The target was an HTH araC/xylS-type domain-containing protein from Actinomycetes.

Target sequence: MQLAFRRHLDLTPMAYLRQVRLGRAHEDLLAGGGPVTSVAHRWGYAHAGRFAVDYRRAYGVPPSETLRKNT

Starting antibody Fv, with the heavy chain (HC) and light chain (LC) each numbered sequentially: VH: QVQLVESGGGLVKPGGSLRLSCAASGFTFSLYLMTWIRQAPGQGLEWVSYINLGSTTIYYADSVKGRFTISRDNAKNSLFLQMNSLRVEDTAVYYCARYRIVYSMDVWGQGTTVTVSS VL: DIQMTQSPSSLSASVGDRVTITCRASQSIISILNWYQQKPGKAPKLLIYAASSLQSGVPSRFSGSGSGTDFTLTISSLQPEDFATYYCQQSILGTPWTFGQGTRLEIK

All structures and binding effects described here were predicted by computation, and none was measured.

Round 1 introduced LC I30F, which was predicted to boost binding greatly over the starting design. In CDR-L1, LC Ile30 had rested against only Tyr16 of the target. Phenylalanine kept that contact and also reached the target's Leu11, Thr12 and Pro13, where a loop runs into a helix. A broad, flat ring probably covered more of this largely nonpolar patch than a branched aliphatic side chain could. This design became the reference, the best so far and the basis for further substitutions.

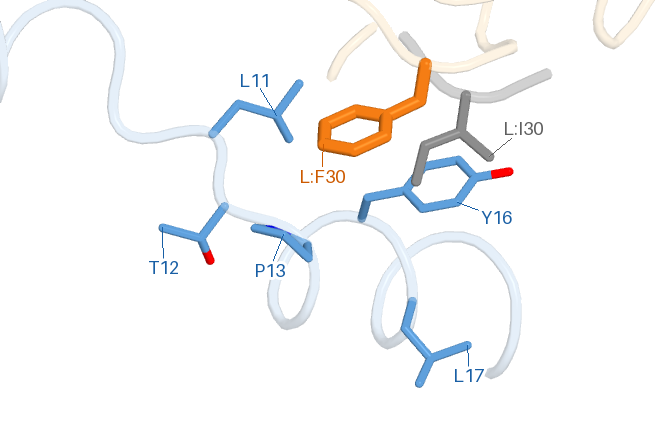
LC I30F beside target Leu11, Thr12, Pro13, Tyr16 and Leu17, with the old side chain gray, the new one orange and target residues blue. Throughout, dashed lines are the polar contacts of just the one model drawn; the text counts only contacts that most of the models share.

Round 2 combined HC L31I, I101Q and Y103F, and ranked far worse than the reference. HC Ile31 preserved the leucine's contacts in CDR-H1, but CDR-H3 lost much of its hold. HC Ile101 had nestled against target Gln19, Gly23 and Tyr59, whereas glutamine merely grazed Glu27. HC Tyr103 had hydrogen-bonded to target Arg24 and leaned on Glu27; phenylalanine, lacking the hydroxyl, lay against Val20 instead. HC Leu33 also parted from target Tyr59. The CDR-H3 changes were the likelier cause, though neither was tested alone.

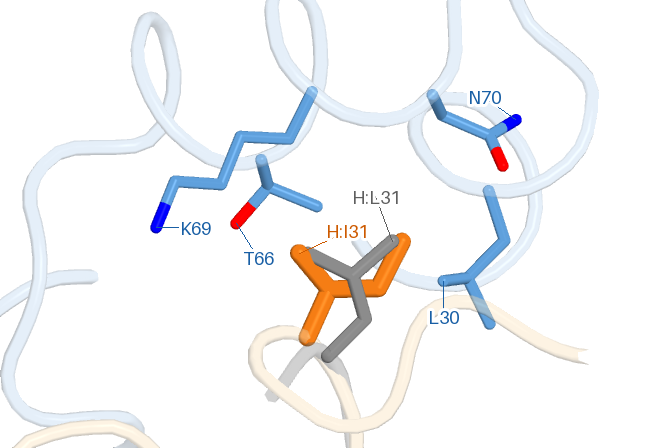
HC L31I with target Leu30, Thr66, Lys69 and Asn70.

In round 3, HC L31T and R100H together with LC F30W underperformed in silico. HC Thr31 kept the backbone hydrogen bond to target His26 and the contact with Leu30, but no longer reached Thr66, Lys69 or Asn70. HC His100, shorter than arginine and mostly uncharged, gave up the salt bridge to target Glu27. HC Tyr32 lost target Leu30, while HC Ser30 picked up Lys69. Since LC Trp30 covered the same residues as phenylalanine, the HC losses offered the readier explanation.

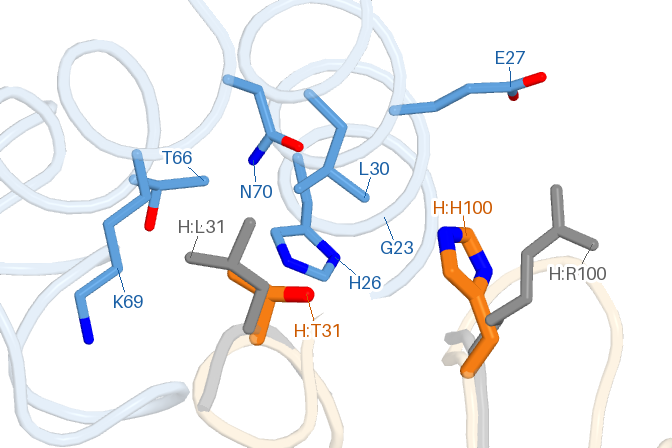
HC L31T and R100H with target Gly23, His26, Glu27, Leu30, Thr66, Lys69 and Asn70.

Round 4, with HC G54R, HC V102A and LC F30S, was predicted to diminish binding. In CDR-H2, HC Gly54 had shared a backbone hydrogen bond with target Tyr59. Arginine traded this for contact with target Val61 and a salt bridge to Glu65, while bringing its positive charge near Lys69. HC Ala102 lost the valine's contact with target Val20, and LC Ser30 retained only Tyr16. The binder shifted, and HC Asn52 lost its hydrogen bond to the backbone of target Ala58. The new salt bridge apparently could not offset these losses.

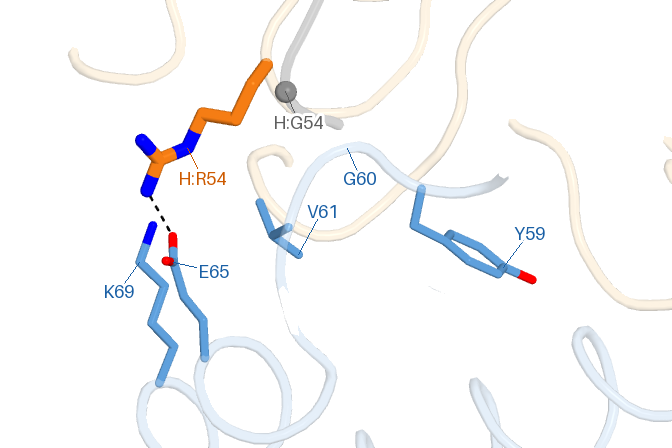
HC G54R with target Tyr59, Gly60, Val61, Glu65 and Lys69.

Round 5 brought in HC Y32Q with LC I92A and L93Y, and the design underperformed badly in silico. HC Gln32 scarcely met target Leu30, which the tyrosine ring had covered. In CDR-L3, the small LC Ala92 lost target Leu11. LC Tyr93 took up that contact but abandoned the leucine's packing and backbone hydrogen bond with target Gln19. The binder settled differently, drawing HC Ile101 away from target Gln19 and Tyr59, so the damage may have extended well beyond the altered residues.

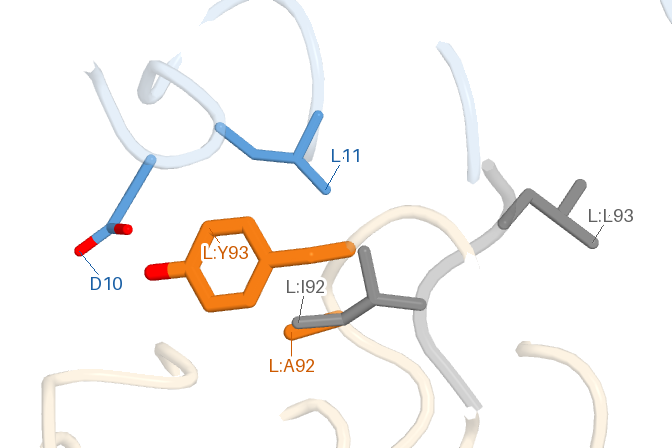
LC L93Y and I92A with target Asp10 and Leu11, the old binder superimposed on the new pose.

For round 6, the substitutions were HC I101V, HC Y103L and LC I32P, and the result ranked worse. The shorter HC Val101 sat against target Arg24 and Glu27, away from the isoleucine's site. HC Leu103 made neither of the tyrosine's contacts and only brushed target Gln19. LC Pro32 still met target Tyr16, but LC Leu93 no longer packed against Gln19. Keeping CDR-H3 hydrophobic did not preserve its contacts, suggesting that length and shape mattered too.

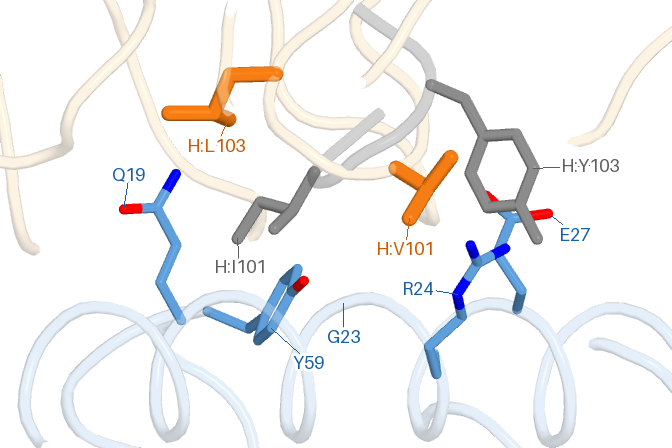
HC I101V and Y103L with target Gln19, Gly23, Arg24, Glu27 and Tyr59.

Round 7 tested LC Q27F, F30I and L93Q, which together were predicted to diminish binding. LC Phe27, like the glutamine before it, found no lasting partner. LC Ile30 again reached only target Tyr16, and LC Gln93 kept the backbone hydrogen bond to target Gln19 without the leucine's packing. The binder moved, gaining contacts with target Gln2 and Phe5 as HC Ile101 left its site. Undoing the substitution from round 1 plausibly accounted for part of the decline.

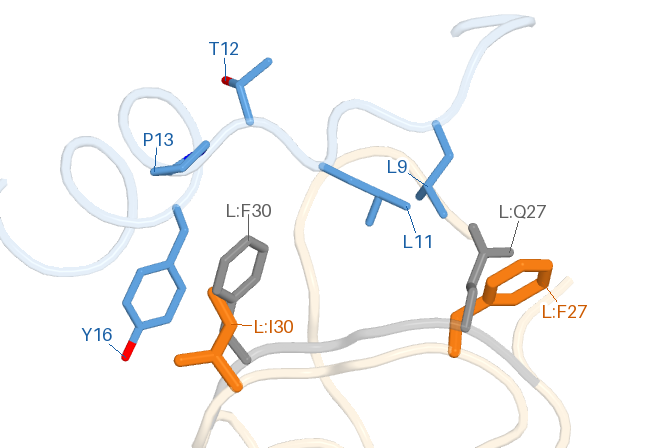
LC F30I and Q27F with target Leu9, Leu11, Thr12, Pro13 and Tyr16.

The combination in round 8, HC T57S with LC Q27I and I32W, ranked worse. HC Ser57 stayed as marginal to target Arg57 as threonine had been. LC Ile27 gained target Leu11, and LC Trp32 spread from target Tyr16 onto Gln19 and Val20. However, the binder shifted, separating HC Ile101 from target Gln19 and Tyr59, and HC Tyr103 from Glu27. The bulky indole may have won local contacts at the expense of the fit of CDR-H3.

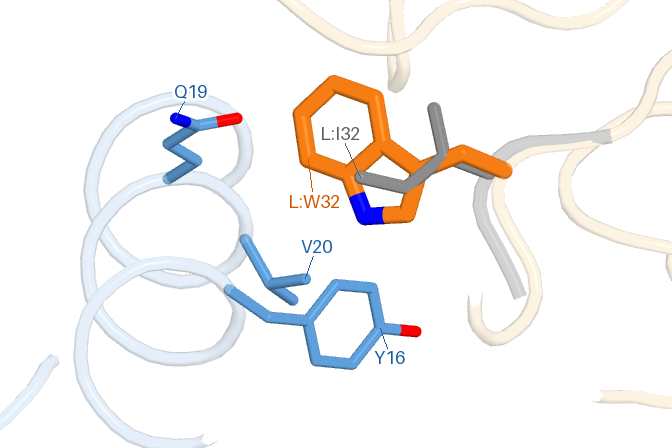
LC I32W with target Tyr16, Gln19 and Val20.

Round 9 joined HC L53P and T57D with LC Q27N, and outperformed the reference in silico. HC Pro53 still lay against target Tyr59, but lost the leucine's backbone hydrogen bond to it and the contact with Val61. HC Asp57 only skimmed target Arg57, although their opposite charges could have attracted at a distance. LC Asn27 gained packing and a hydrogen bond with target Asp10. The credit could not be assigned to any one substitution, and all three passed into the new reference.

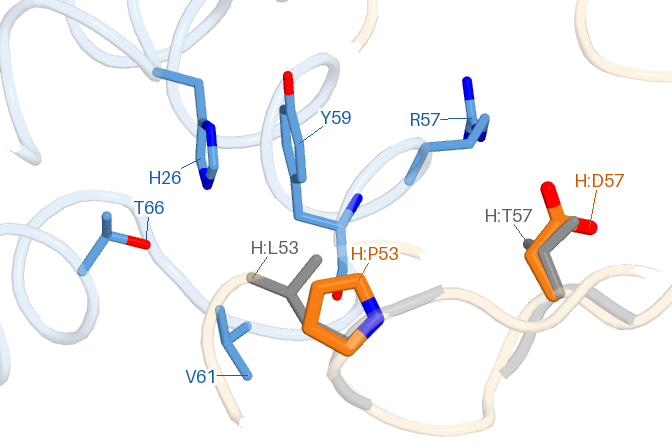
HC L53P and T57D with target His26, Arg57, Tyr59, Val61 and Thr66.

In round 10, HC S104G with LC N27Q and I92V ranked better than that reference. The restored LC Gln27 hydrogen-bonded to the backbone of target Leu11, replacing the asparagine's bond to Asp10. LC Val92 met target Leu11 just as isoleucine had, and HC Tyr32 gained target His26. Neither serine nor glycine at HC position 104 held a steady contact, so any effect there was presumably indirect, perhaps through the flexibility of CDR-H3. All three substitutions were carried forward.

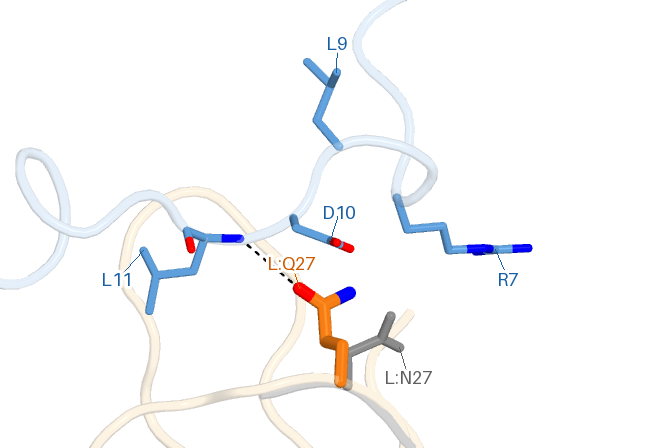
LC N27Q with target Arg7, Leu9, Asp10 and Leu11.

Round 11 applied HC S30D, G54Y and Y103D, and was predicted to diminish binding sharply. The complex could not be modelled reliably, so the new contacts were unknown. Previously, HC Ser30 had grazed target Lys69, HC Gly54 had bonded to the backbone of target Tyr59, and HC Tyr103 had rested on target Glu27. An aspartate near that glutamate might have been repelled, and a ring replacing glycine might have strained CDR-H2, but both ideas remained conjecture.

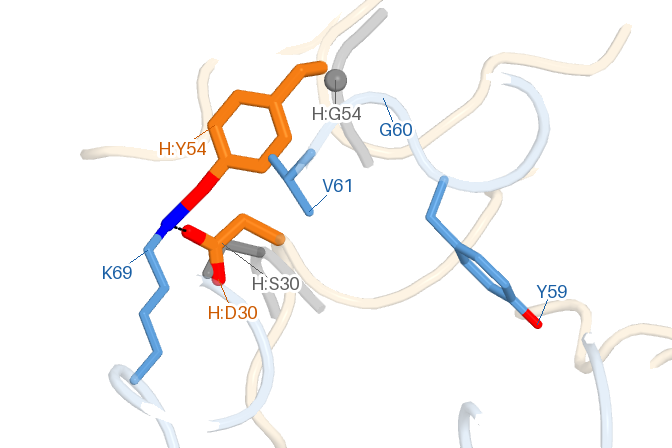
HC G54Y and S30D with target Tyr59, Gly60, Val61 and Lys69.

Round 12 made the single substitution HC P53L and ranked about level with the reference. Leucine recovered the backbone hydrogen bond to target Tyr59, which proline has no amide hydrogen to donate, along with the Val61 contact. HC Ser30 gained a hydrogen bond to target Lys69, while HC Tyr32 lost His26. The gains and losses may have cancelled, and proline stayed.

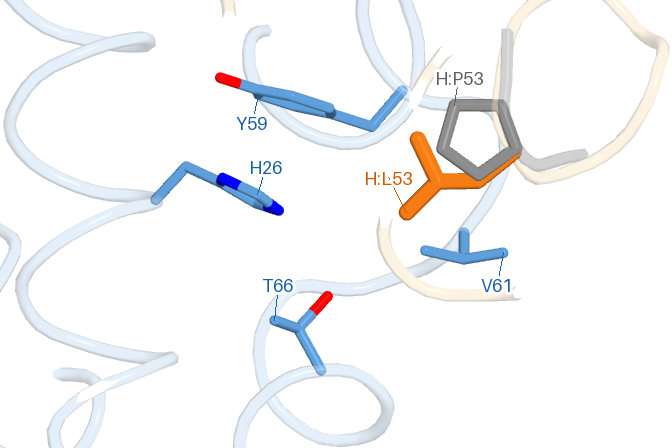
HC P53L with target His26, Tyr59, Val61 and Thr66.

LC F30L, alone in round 13, underperformed in silico. Leucine held target Tyr16 but let go of Leu11, Thr12 and Pro13, and LC Gln27 lost its bond to the Leu11 backbone. New contacts from LC Ser28, Ile32 and Val92 did not compensate. Together with round 1, this suggested that the site rewarded the ring's breadth and that hydrophobicity alone was insufficient.

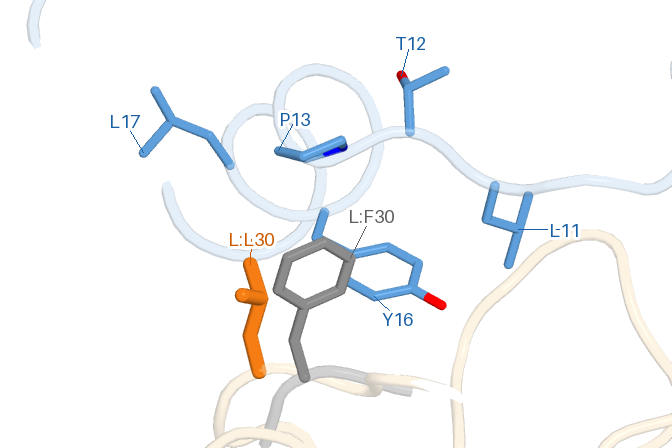
LC F30L with target Leu11, Thr12, Pro13, Tyr16 and Leu17.

Round 14 tried HC D57Q, which left predicted binding essentially unchanged. Glutamine hydrogen-bonded to the backbone of target Arg57, a residue that aspartate had hardly reached. Neither the added bond nor the negative charge appeared decisive, and the reference kept its aspartate.

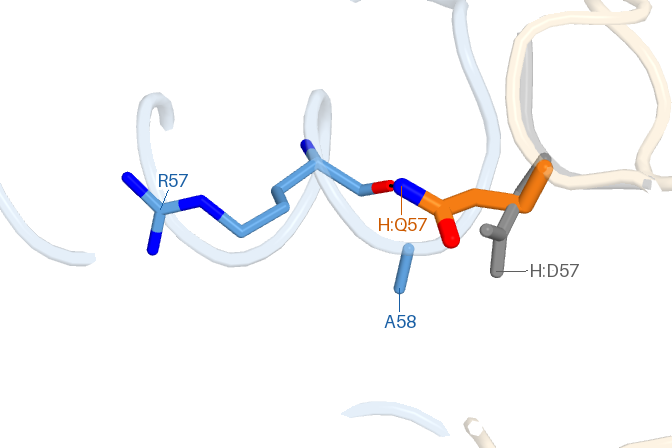
HC D57Q with target Arg57 and Ala58.

With LC S31E, round 15 ranked much the same as the reference. Serine and glutamate both lay at the fringe of target Tyr16, so the extra length and charge seemed to find no partner. The substitution was not retained.

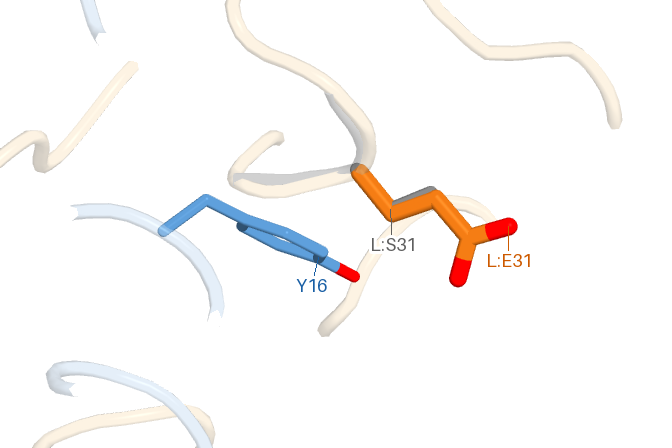
LC S31E with target Tyr16.

The best design overall came from round 10 and carried HC L53P, T57D and S104G with LC I30F and I92V. It ranked far better than the start, and its interface was modelled with confidence.

Final sequence: VH: QVQLVESGGGLVKPGGSLRLSCAASGFTFSLYLMTWIRQAPGQGLEWVSYINPGSTDIYYADSVKGRFTISRDNAKNSLFLQMNSLRVEDTAVYYCARYRIVYGMDVWGQGTTVTVSS VL: DIQMTQSPSSLSASVGDRVTITCRASQSIFSILNWYQQKPGKAPKLLIYAASSLQSGVPSRFSGSGSGTDFTLTISSLQPEDFATYYCQQSVLGTPWTFGQGTRLEIK

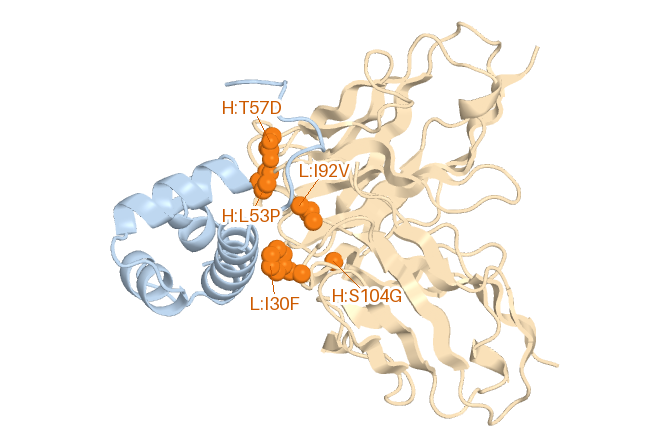
The final complex, with the target pale blue, the binder pale orange and the side chains that differ from the start as orange spheres.

The predictions most clearly favored an aromatic ring at LC position 30, specifically phenylalanine, spanning target Leu11, Thr12, Pro13 and Tyr16. Beside it, the best designs placed a branched aliphatic residue at LC position 92 against target Leu11, and LC Leu93 against Gln19. CDR-H3 carried the middle of the interface, with HC Ile101 on target Gln19, Gly23 and Tyr59, HC Val102 on Val20, and the positive HC Arg100 and aromatic HC Tyr103 at Glu27. HC Leu31 and Tyr32 covered target His26 and Leu30, while HC Gly54 bonded to the backbone of target Tyr59. Support for these residues beyond LC position 30 came from combined substitutions and was less certain. HC positions 53 and 57 and LC position 31 tolerated the alternatives tested singly. The predictions argued against smaller, non-aromatic residues at LC position 30 and, more tentatively, against removing the charge of HC Arg100, enlarging HC Gly54, or making any change that pulled HC Ile101 and Tyr103 from their sites.